Engineer: The target is a winged helix-turn-helix transcriptional regulator from Butyrivibrio. Its site is largely helical, with adjoining loops, and mixes hydrophobic and basic side chains.

Target sequence: MELSDILFKFDDMLDDFVYKKIWSSLSKQDKEVVLAIKKDETKVSEICKKTGMTFSIFSRYRDRLIKRGIIMSSGHGYVSLLLPRFEIVANTYV

Starting minibinder: MSEKEYIRFLIREMQRIIDKIERMIRESDESGEPWPDADWRRLVRLIRELFRLFVELIRRLLQ

Predicted complex (target, then binder):
């Protein structure tokens, strides 16, 4: 297999095939939470401010996204995306 | 292992993971059943490993 073939398959897989499937599996509210998370970790209070969610409502979507492995708790009131480059790719779907 | 052999190994491992991901998705589409959380977590783990291999491949090509 040539290098150019694997690089093309890598790009195609992330953008049009796999990440699109993941995105389509998320509820509207799950998507709002994901879109509020930056490349690195993001503070929960910032997410709540951006989405208009209370902490209680946010925690429900956070717990669901953690169970699915989309996000993780990255320390004291911070969350981060587990999918590489998803903060960039998800913005192309909106 | 030579540098060329290692690069070929990385490409083969990336292809193996890509094939597994494609099979998971094809089987899901054919069945129409929603995935349990464990399948989603497995998919995310495969994507993270694929990305790790990609970064290593690029690092080797740039040195």
């Amino acid at each position: 297999m040539e290098l150019s073939d694997i690089l093309f398959k890598f790009d195609d897989m992330l953008d049009d095939f796999v990440y699109k499937k993941i995105w389509s599996s998320l509820s509207k509210q799950d998507k709002e939470v994901v879109l509020a998370i930056k490349k690195d970790e993001t503070k929960v209070s910032e997410i709540c401010k951006k989405t208009g969610m209370t902490f209680s409502i946010f925690s429900r979507y956070r717990d669901r996204l953690i169970k699915r492995g989309i996000i993780m708790s990255s320390g004291h009131g911070y969350v981060s995306l587990l999918l590489p480059r998803f903060e960039i790719v998800a913005n192309t779907y909106v | 292992m030579s540098e060329k052999e290692y690069i070929r190994f990385l490409i083969r491992e990336m292809q193996r993971i890509i094939d597994k991901i494609e099979r998971m998705i094809r089987e899901s589409d054919e069945s129409g059943e929603p995935w349990p959380d464990a399948d989603w977590r497995r998919l995310v783990r495969l994507i993270r490993e694929l990305f790790r291999l990609f970064v290593e491949l690029i690092r080797r090509l740039l040195q």

Analyst: The binder lays two helices across that site. All structures and binding effects here are predicted by computation, not measured.

Engineer: Each design makes replacements in the parent sequence, meaning the best binder so far. What about Ser28 to Asp, Leu43 to Ile, Val44 to Phe and Phe54 to Trp?

Analyst: That set is expected to reduce affinity greatly. Binder Val44 originally fits against target Gly69 and Leu83, where a ring may be too bulky, but no reliable pose emerges to show the cause.

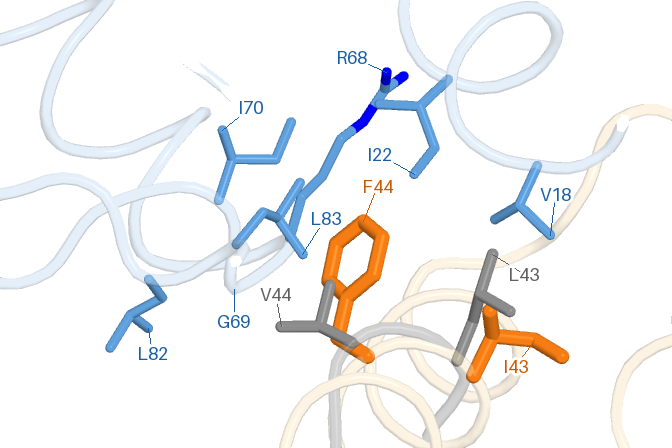
Val44 to Phe and Leu43 to Ile near target Val18, Gly69 and Leu83, with old side chains gray, new ones orange and target residues blue. Throughout, dashed lines are the polar contacts of just the one model drawn; only those that persist from model to model count as bonds in the text.

Engineer: And Glu22 to Phe, Trp40 to Gln and Leu57 to Tyr?

Analyst: They are predicted to be damaging. Binder Trp40 spans target Lys21, Ile22, Ser25 and Arg68, whereas glutamine reaches only Arg68. Tyrosine also loses the leucine's contact with target Leu3, so reduced packing is a plausible cause.

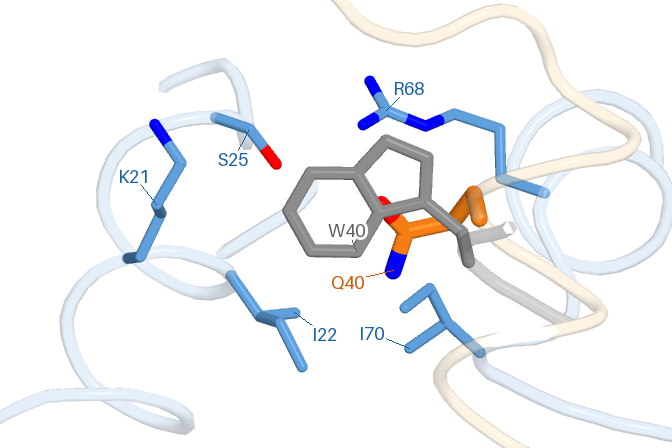
Trp40 to Gln beside target Lys21, Ile22 and Arg68.

Engineer: How about Ile21 to Leu, Trp40 to Phe and Phe54 to Met?

Analyst: These are predicted to be tolerated, and the parent sequence stays. Phe40 trades target Lys21 for Ile70, Leu21 keeps target Met13 but loses Val18, and Met54 still covers target Leu7 and Phe10. Hydrophobic contact seems broadly preserved.

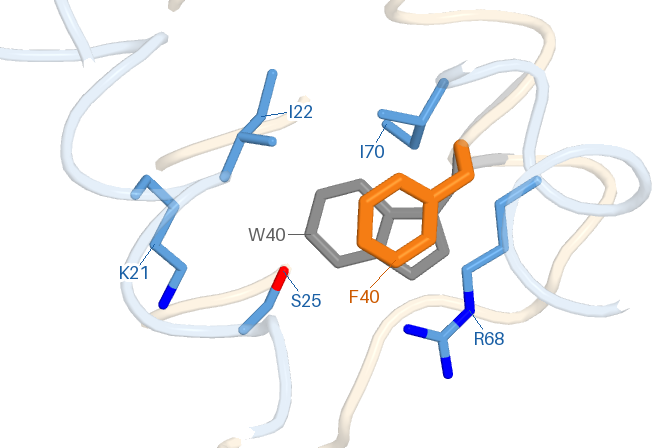
Trp40 to Phe among target Lys21, Ile22, Arg68 and Ile70.

Engineer: What of Ile25 to Leu, Trp40 to Phe, Arg41 to Phe and Val44 to Thr?

Analyst: Predicted affinity hardly moves, so none is kept. Thr44 adds a hydrogen bond to the backbone of target Arg68, while Phe41 gives up the arginine's bond to the backbone of target Lys67. Gain and loss may cancel.

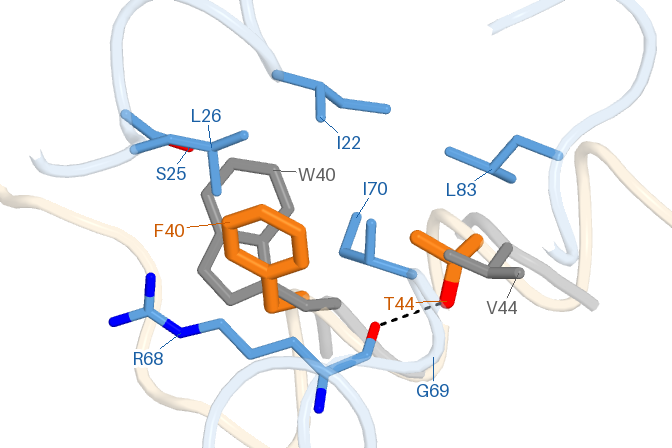
Trp40 to Phe and Val44 to Thr near target Ile22, Arg68 and Leu83.

Engineer: And Arg41 to Asn, Val44 to Thr, Phe54 to His and Leu57 to Val?

Analyst: This design is expected to enhance affinity and becomes the parent sequence. Threonine, similar in size to valine, keeps its packing and adds a hydrogen bond to the backbone of target Arg68, while Asn41 preserves the bond to target Lys67. Binder Asp37 also gains a salt bridge to Arg68. Farther along the second helix, His54 still meets target Leu7 and Phe10, and Val57 only grazes target Leu3. The polar network may explain the gain, though no replacement is isolated.

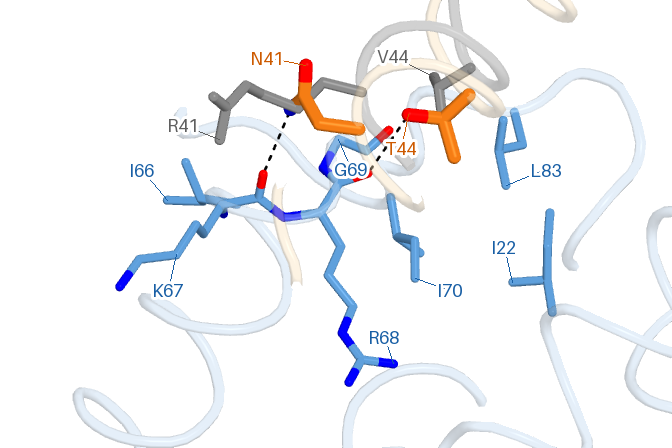
Val44 to Thr and Arg41 to Asn beside target Lys67, Arg68 and Gly69.

Engineer: From there, what about Trp35 to Asp, Thr44 to Val, Phe51 to Ile and His54 to Phe?

Analyst: The combination is predicted to be severely damaging, and its placement is uncertain. Valine lacks the hydroxyl to bond with target Arg68, and isoleucine may not match the ring's fit against target Phe10 and Pro84. Trp35, in the binder's loop, has no stable target contact to lose.

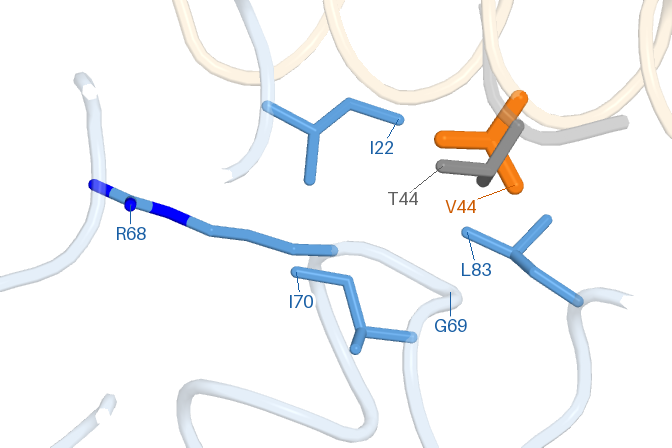
Thr44 to Val near target Arg68, Gly69 and Leu83.

Engineer: What happens with Ser28 to Glu, Ile47 to Val and Leu50 to Met?

Analyst: They are predicted to be advantageous, and all enter the parent sequence. Glu28 turns a hydrogen bond with target Lys21 into a salt bridge with packing. Val47 keeps target Tyr19 and exchanges Val18 and Leu83 for Leu14, while Met50 keeps target Phe10 but leaves Met13. Binder Glu22 also pairs with target Lys9, so better charge matching along the first helix may contribute.

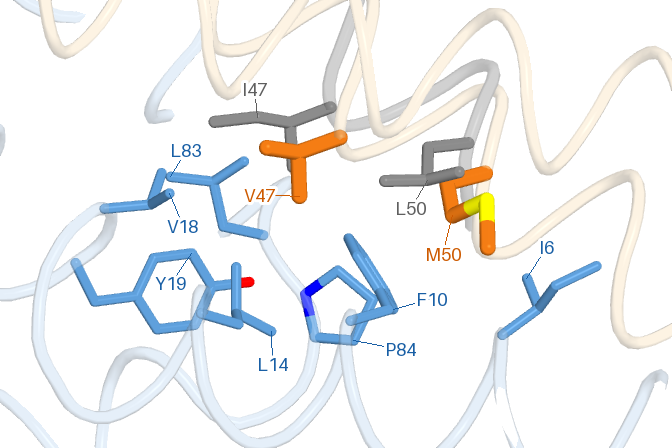
Ile47 to Val and Leu50 to Met near target Phe10, Leu14 and Tyr19.

Engineer: And Gln15 to Glu, Trp40 to Phe, Asn41 to Arg and Val47 to Ile?

Analyst: Expected affinity falls sharply. Arg41 loses the asparagine's hydrogen bond to target Lys67, Phe40 gains target Ile70 but drops Lys21 and Ser25, and Glu15 leaves target Met1. The wider packing of Ile47 apparently cannot compensate.

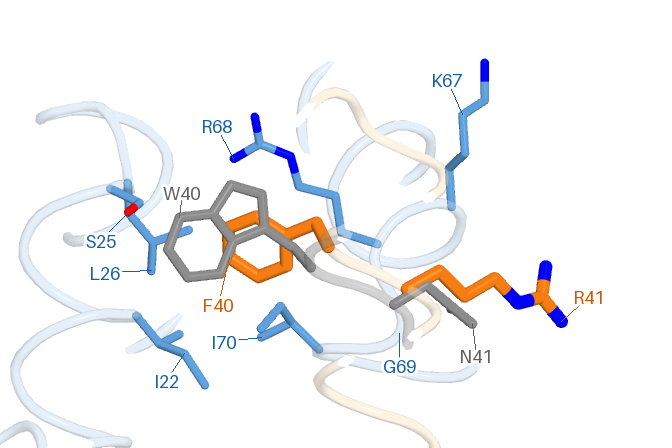
Trp40 to Phe and Asn41 to Arg near target Ile22, Lys67 and Arg68.

Engineer: How do Met14 to Ile, Asp19 to Gln, Trp40 to Asp and Arg48 to Asp fare?

Analyst: They are predicted to be highly damaging. With no dependable pose, the reason is conjecture: short, charged aspartates seem poor substitutes for the broad tryptophan ring and for the arginine lying along target Leu82 and Leu83.

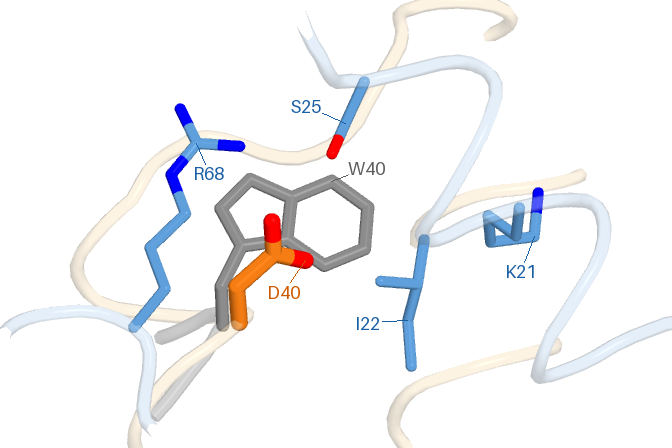
Trp40 to Asp, overlaid on the parent pose, near target Lys21, Ile22 and Arg68.

Engineer: What about Lys4 to Glu, Ile25 to Leu, Trp40 to Phe and Met50 to Leu?

Analyst: These are expected to reduce affinity substantially. Target Lys21 loses both the ring at binder position 40 and its salt bridge with binder Asp29, and Leu25 leaves target Val18. That region may be responsible, since Leu50 retains target Phe10 and position 4 stays off the interface.

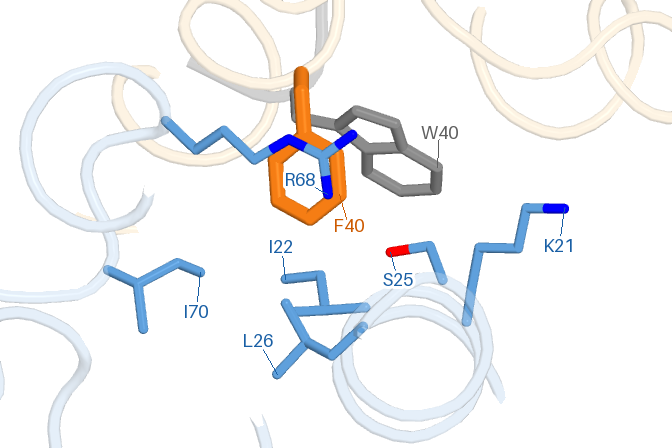
Trp40 to Phe beside target Lys21, Ser25 and Ile70.

Engineer: And Glu22 to Ser, Ile25 to Leu, Val57 to Ala and Leu61 to Ala?

Analyst: The set is predicted to be tolerated, though it is not adopted. Ser22 forfeits the salt bridge to target Lys9, suggesting that pair is dispensable, and Leu25 again leaves target Val18. Ala57 still reaches target Leu3, which position 61 only brushes either way.

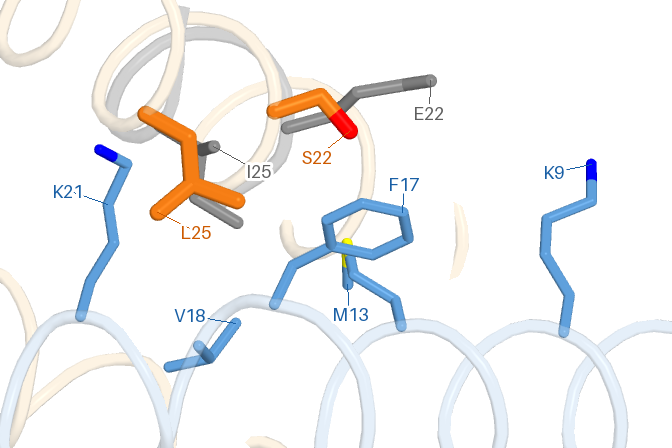
Ile25 to Leu and Glu22 to Ser near target Lys9, Met13 and Val18.

Engineer: What of Ile25 to Leu, Trp40 to Phe and Asn41 to Gln?

Analyst: A large loss of affinity is predicted. Phe40 keeps the tryptophan's partners here, but glutamine, a carbon longer than asparagine, loses the hydrogen bond to target Lys67. Leu25 moves from target Val18 and Lys21 to Met13, and binder Asp29 loses its salt bridge. Any of these could matter.

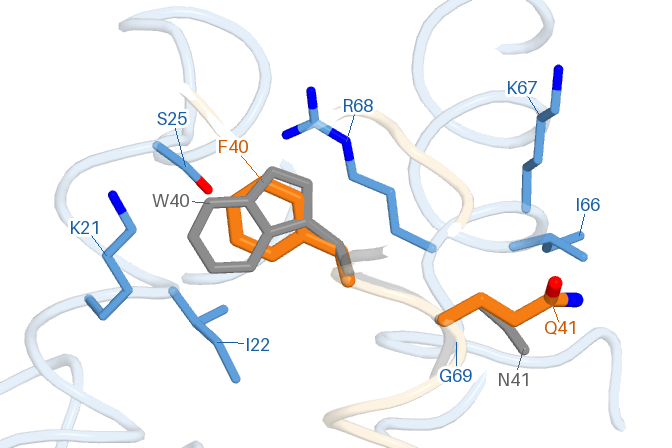
Trp40 to Phe and Asn41 to Gln near target Lys21, Lys67 and Arg68.

Engineer: How about Ile11 to Leu, Gln15 to Gly, Arg48 to Phe and His54 to Tyr?

Analyst: That design is expected to reduce affinity markedly. Glycine abandons target Met1 and Ile6 and may destabilize the first helix, while Phe48 loses target Leu83. Leu11 adds target Ile6 and Tyr54 adds target Phe10, seemingly too little in return.

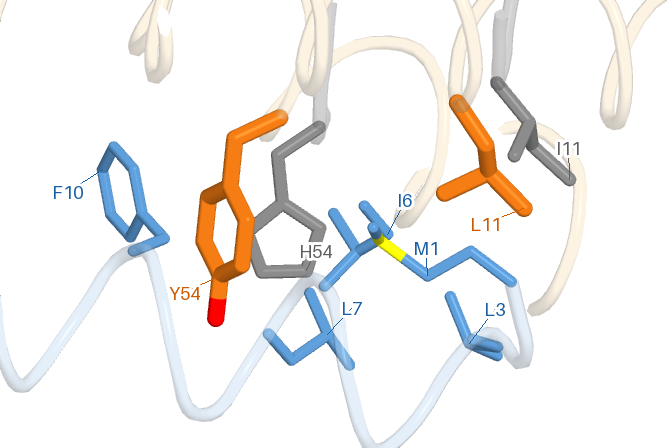
Ile11 to Leu and His54 to Tyr near target Leu3, Ile6, Leu7 and Phe10.

Engineer: And Ile11 to Leu, Ile18 to Lys, Asp37 to Asn and Met50 to Gln?

Analyst: Predicted affinity is about level, leaving the parent sequence in place. Asn37 holds target Arg68 by a hydrogen bond instead of a salt bridge. Yet Leu11 leaves target Leu3, Lys18 gives up target Ile6, Lys9, Phe10 and Met13, and Gln50 only skims the surface. The contacts do not explain so mild a result.

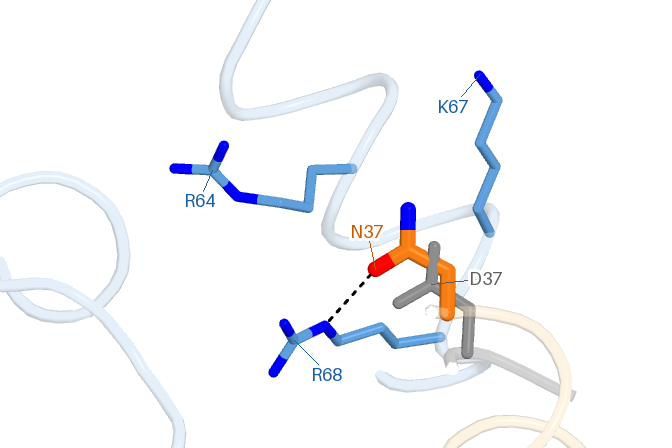
Asp37 to Asn beside target Arg64, Lys67 and Arg68.

Engineer: What comes of Ile11 to Val, Leu43 to Phe and Arg48 to Ser?

Analyst: They are predicted to be strongly damaging. Val11 keeps target Leu3, but serine scarcely reaches target Leu82 and Leu83, where arginine rests. Phe43 adds target Lys21 to Val18 and Ile22, though its bulk might disturb the fit elsewhere: binder Ile18 loses target Phe10 and Met13.

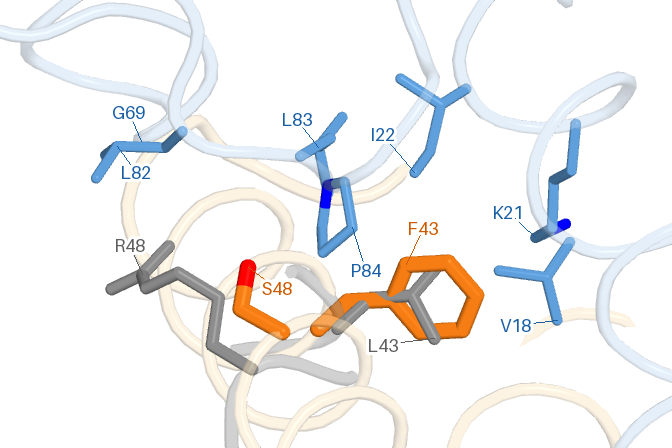
Leu43 to Phe and Arg48 to Ser near target Val18, Ile22, Leu82 and Leu83.

Engineer: And Ile25 to Lys, Asp29 to Trp and Met50 to Phe?

Analyst: No real change in affinity is expected, and none carries forward. Phe50 extends from target Phe10 to Ile6 and Leu7. That hydrophobic coverage may offset losing the Asp29 salt bridge and the shift of position 25 from target Val18 and Lys21 to Phe17.

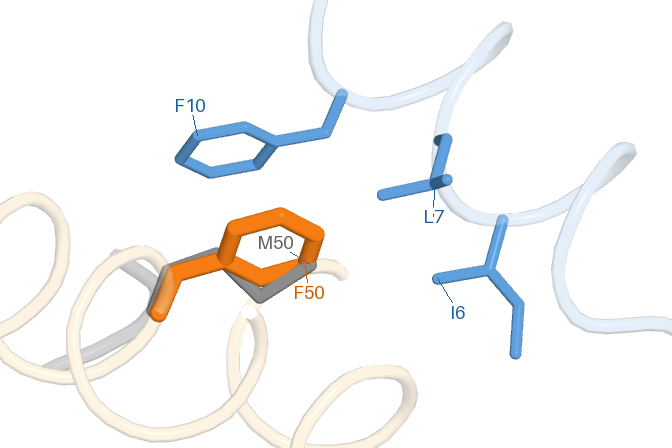
Met50 to Phe beside target Ile6, Leu7 and Phe10.

Engineer: What about Glu28 to Asn, Asp29 to Lys and Phe51 to Leu?

Analyst: Together they are expected to reduce affinity steeply. The salt bridges to target Lys21 disappear, although Asn28 still hydrogen bonds to it. Binder Phe51 nestles among target Phe10, Leu14, Pro84 and Arg85, whereas leucine merely grazes Pro84. Both charge and packing probably contribute.

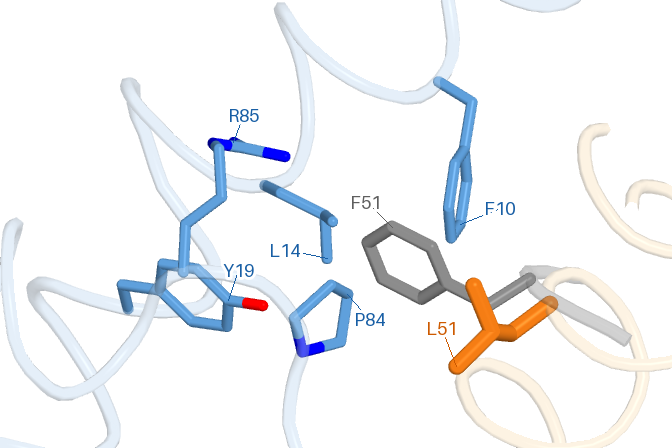
Phe51 to Leu among target Phe10, Leu14, Pro84 and Arg85.

Engineer: And Ile11 to Trp, Glu28 to Trp and Arg48 to Asn?

Analyst: This is predicted to be very damaging. Trp11 spreads from target Leu3 onto Ile6 and Phe10, and the binder shifts, perhaps to accommodate it. Trp28 loses target Lys21, while Asn48 exchanges packing against target Leu82 and Leu83 for a Leu82 backbone hydrogen bond and contact with Pro84.

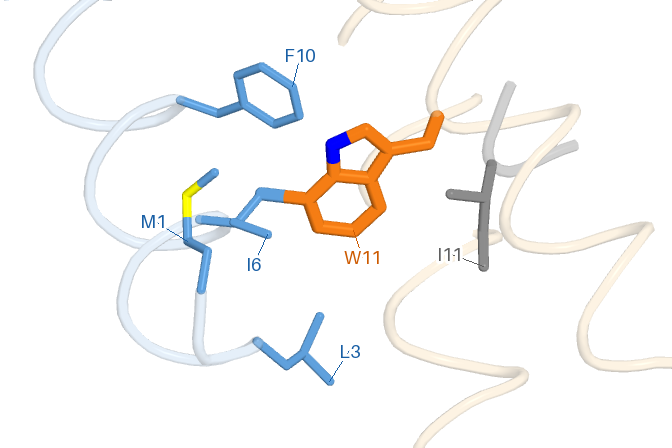
Ile11 to Trp near target Leu3, Ile6 and Phe10.

Engineer: Which design is best overall?

Analyst: The one carrying Ser28 to Glu, Arg41 to Asn, Val44 to Thr, Ile47 to Val, Leu50 to Met, Phe54 to His and Leu57 to Val. Together they are expected to enhance affinity greatly over the start, with a confidently modelled interface.

Final sequence: MSEKEYIRFLIREMQRIIDKIERMIREEDESGEPWPDADWNRLTRLVREMFRLHVEVIRRLLQ

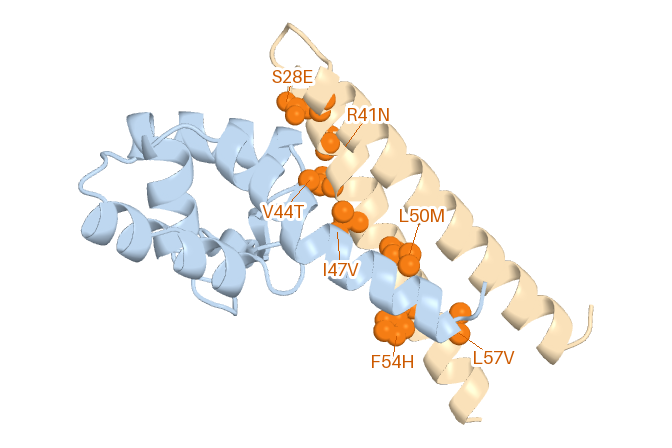
The final complex, with the target pale blue, the binder pale orange and side chains differing from the start as orange spheres.

Engineer: So what does this target want from a binder?

Analyst: The predictions favor a hydrophobic core with polar edges, though every preference is inferred from grouped replacements. On the binder, compact Asn41 and Thr44 bond to the target backbone at Lys67 and Arg68, Asp or Asn at 37 engages Arg68, and acidic Glu28 and Asp29 pair with target Lys21. Aromatic Trp40 and Phe51 supply broad packing, supported by medium hydrophobic side chains at 43 and 47 and the long Arg48. Binder positions 22, 50, 57 and 61 appear more permissive.

The predictions disfavor designs with polar residues at 40, rings at 43 or 44, glycine at 15, smaller side chains at 51, or a replaced Arg48. Phe40 is a risk, appearing in both neutral and much poorer designs. Losing Asp29 can be tolerated, but removing both acidic partners of target Lys21 accompanies a large predicted loss of affinity.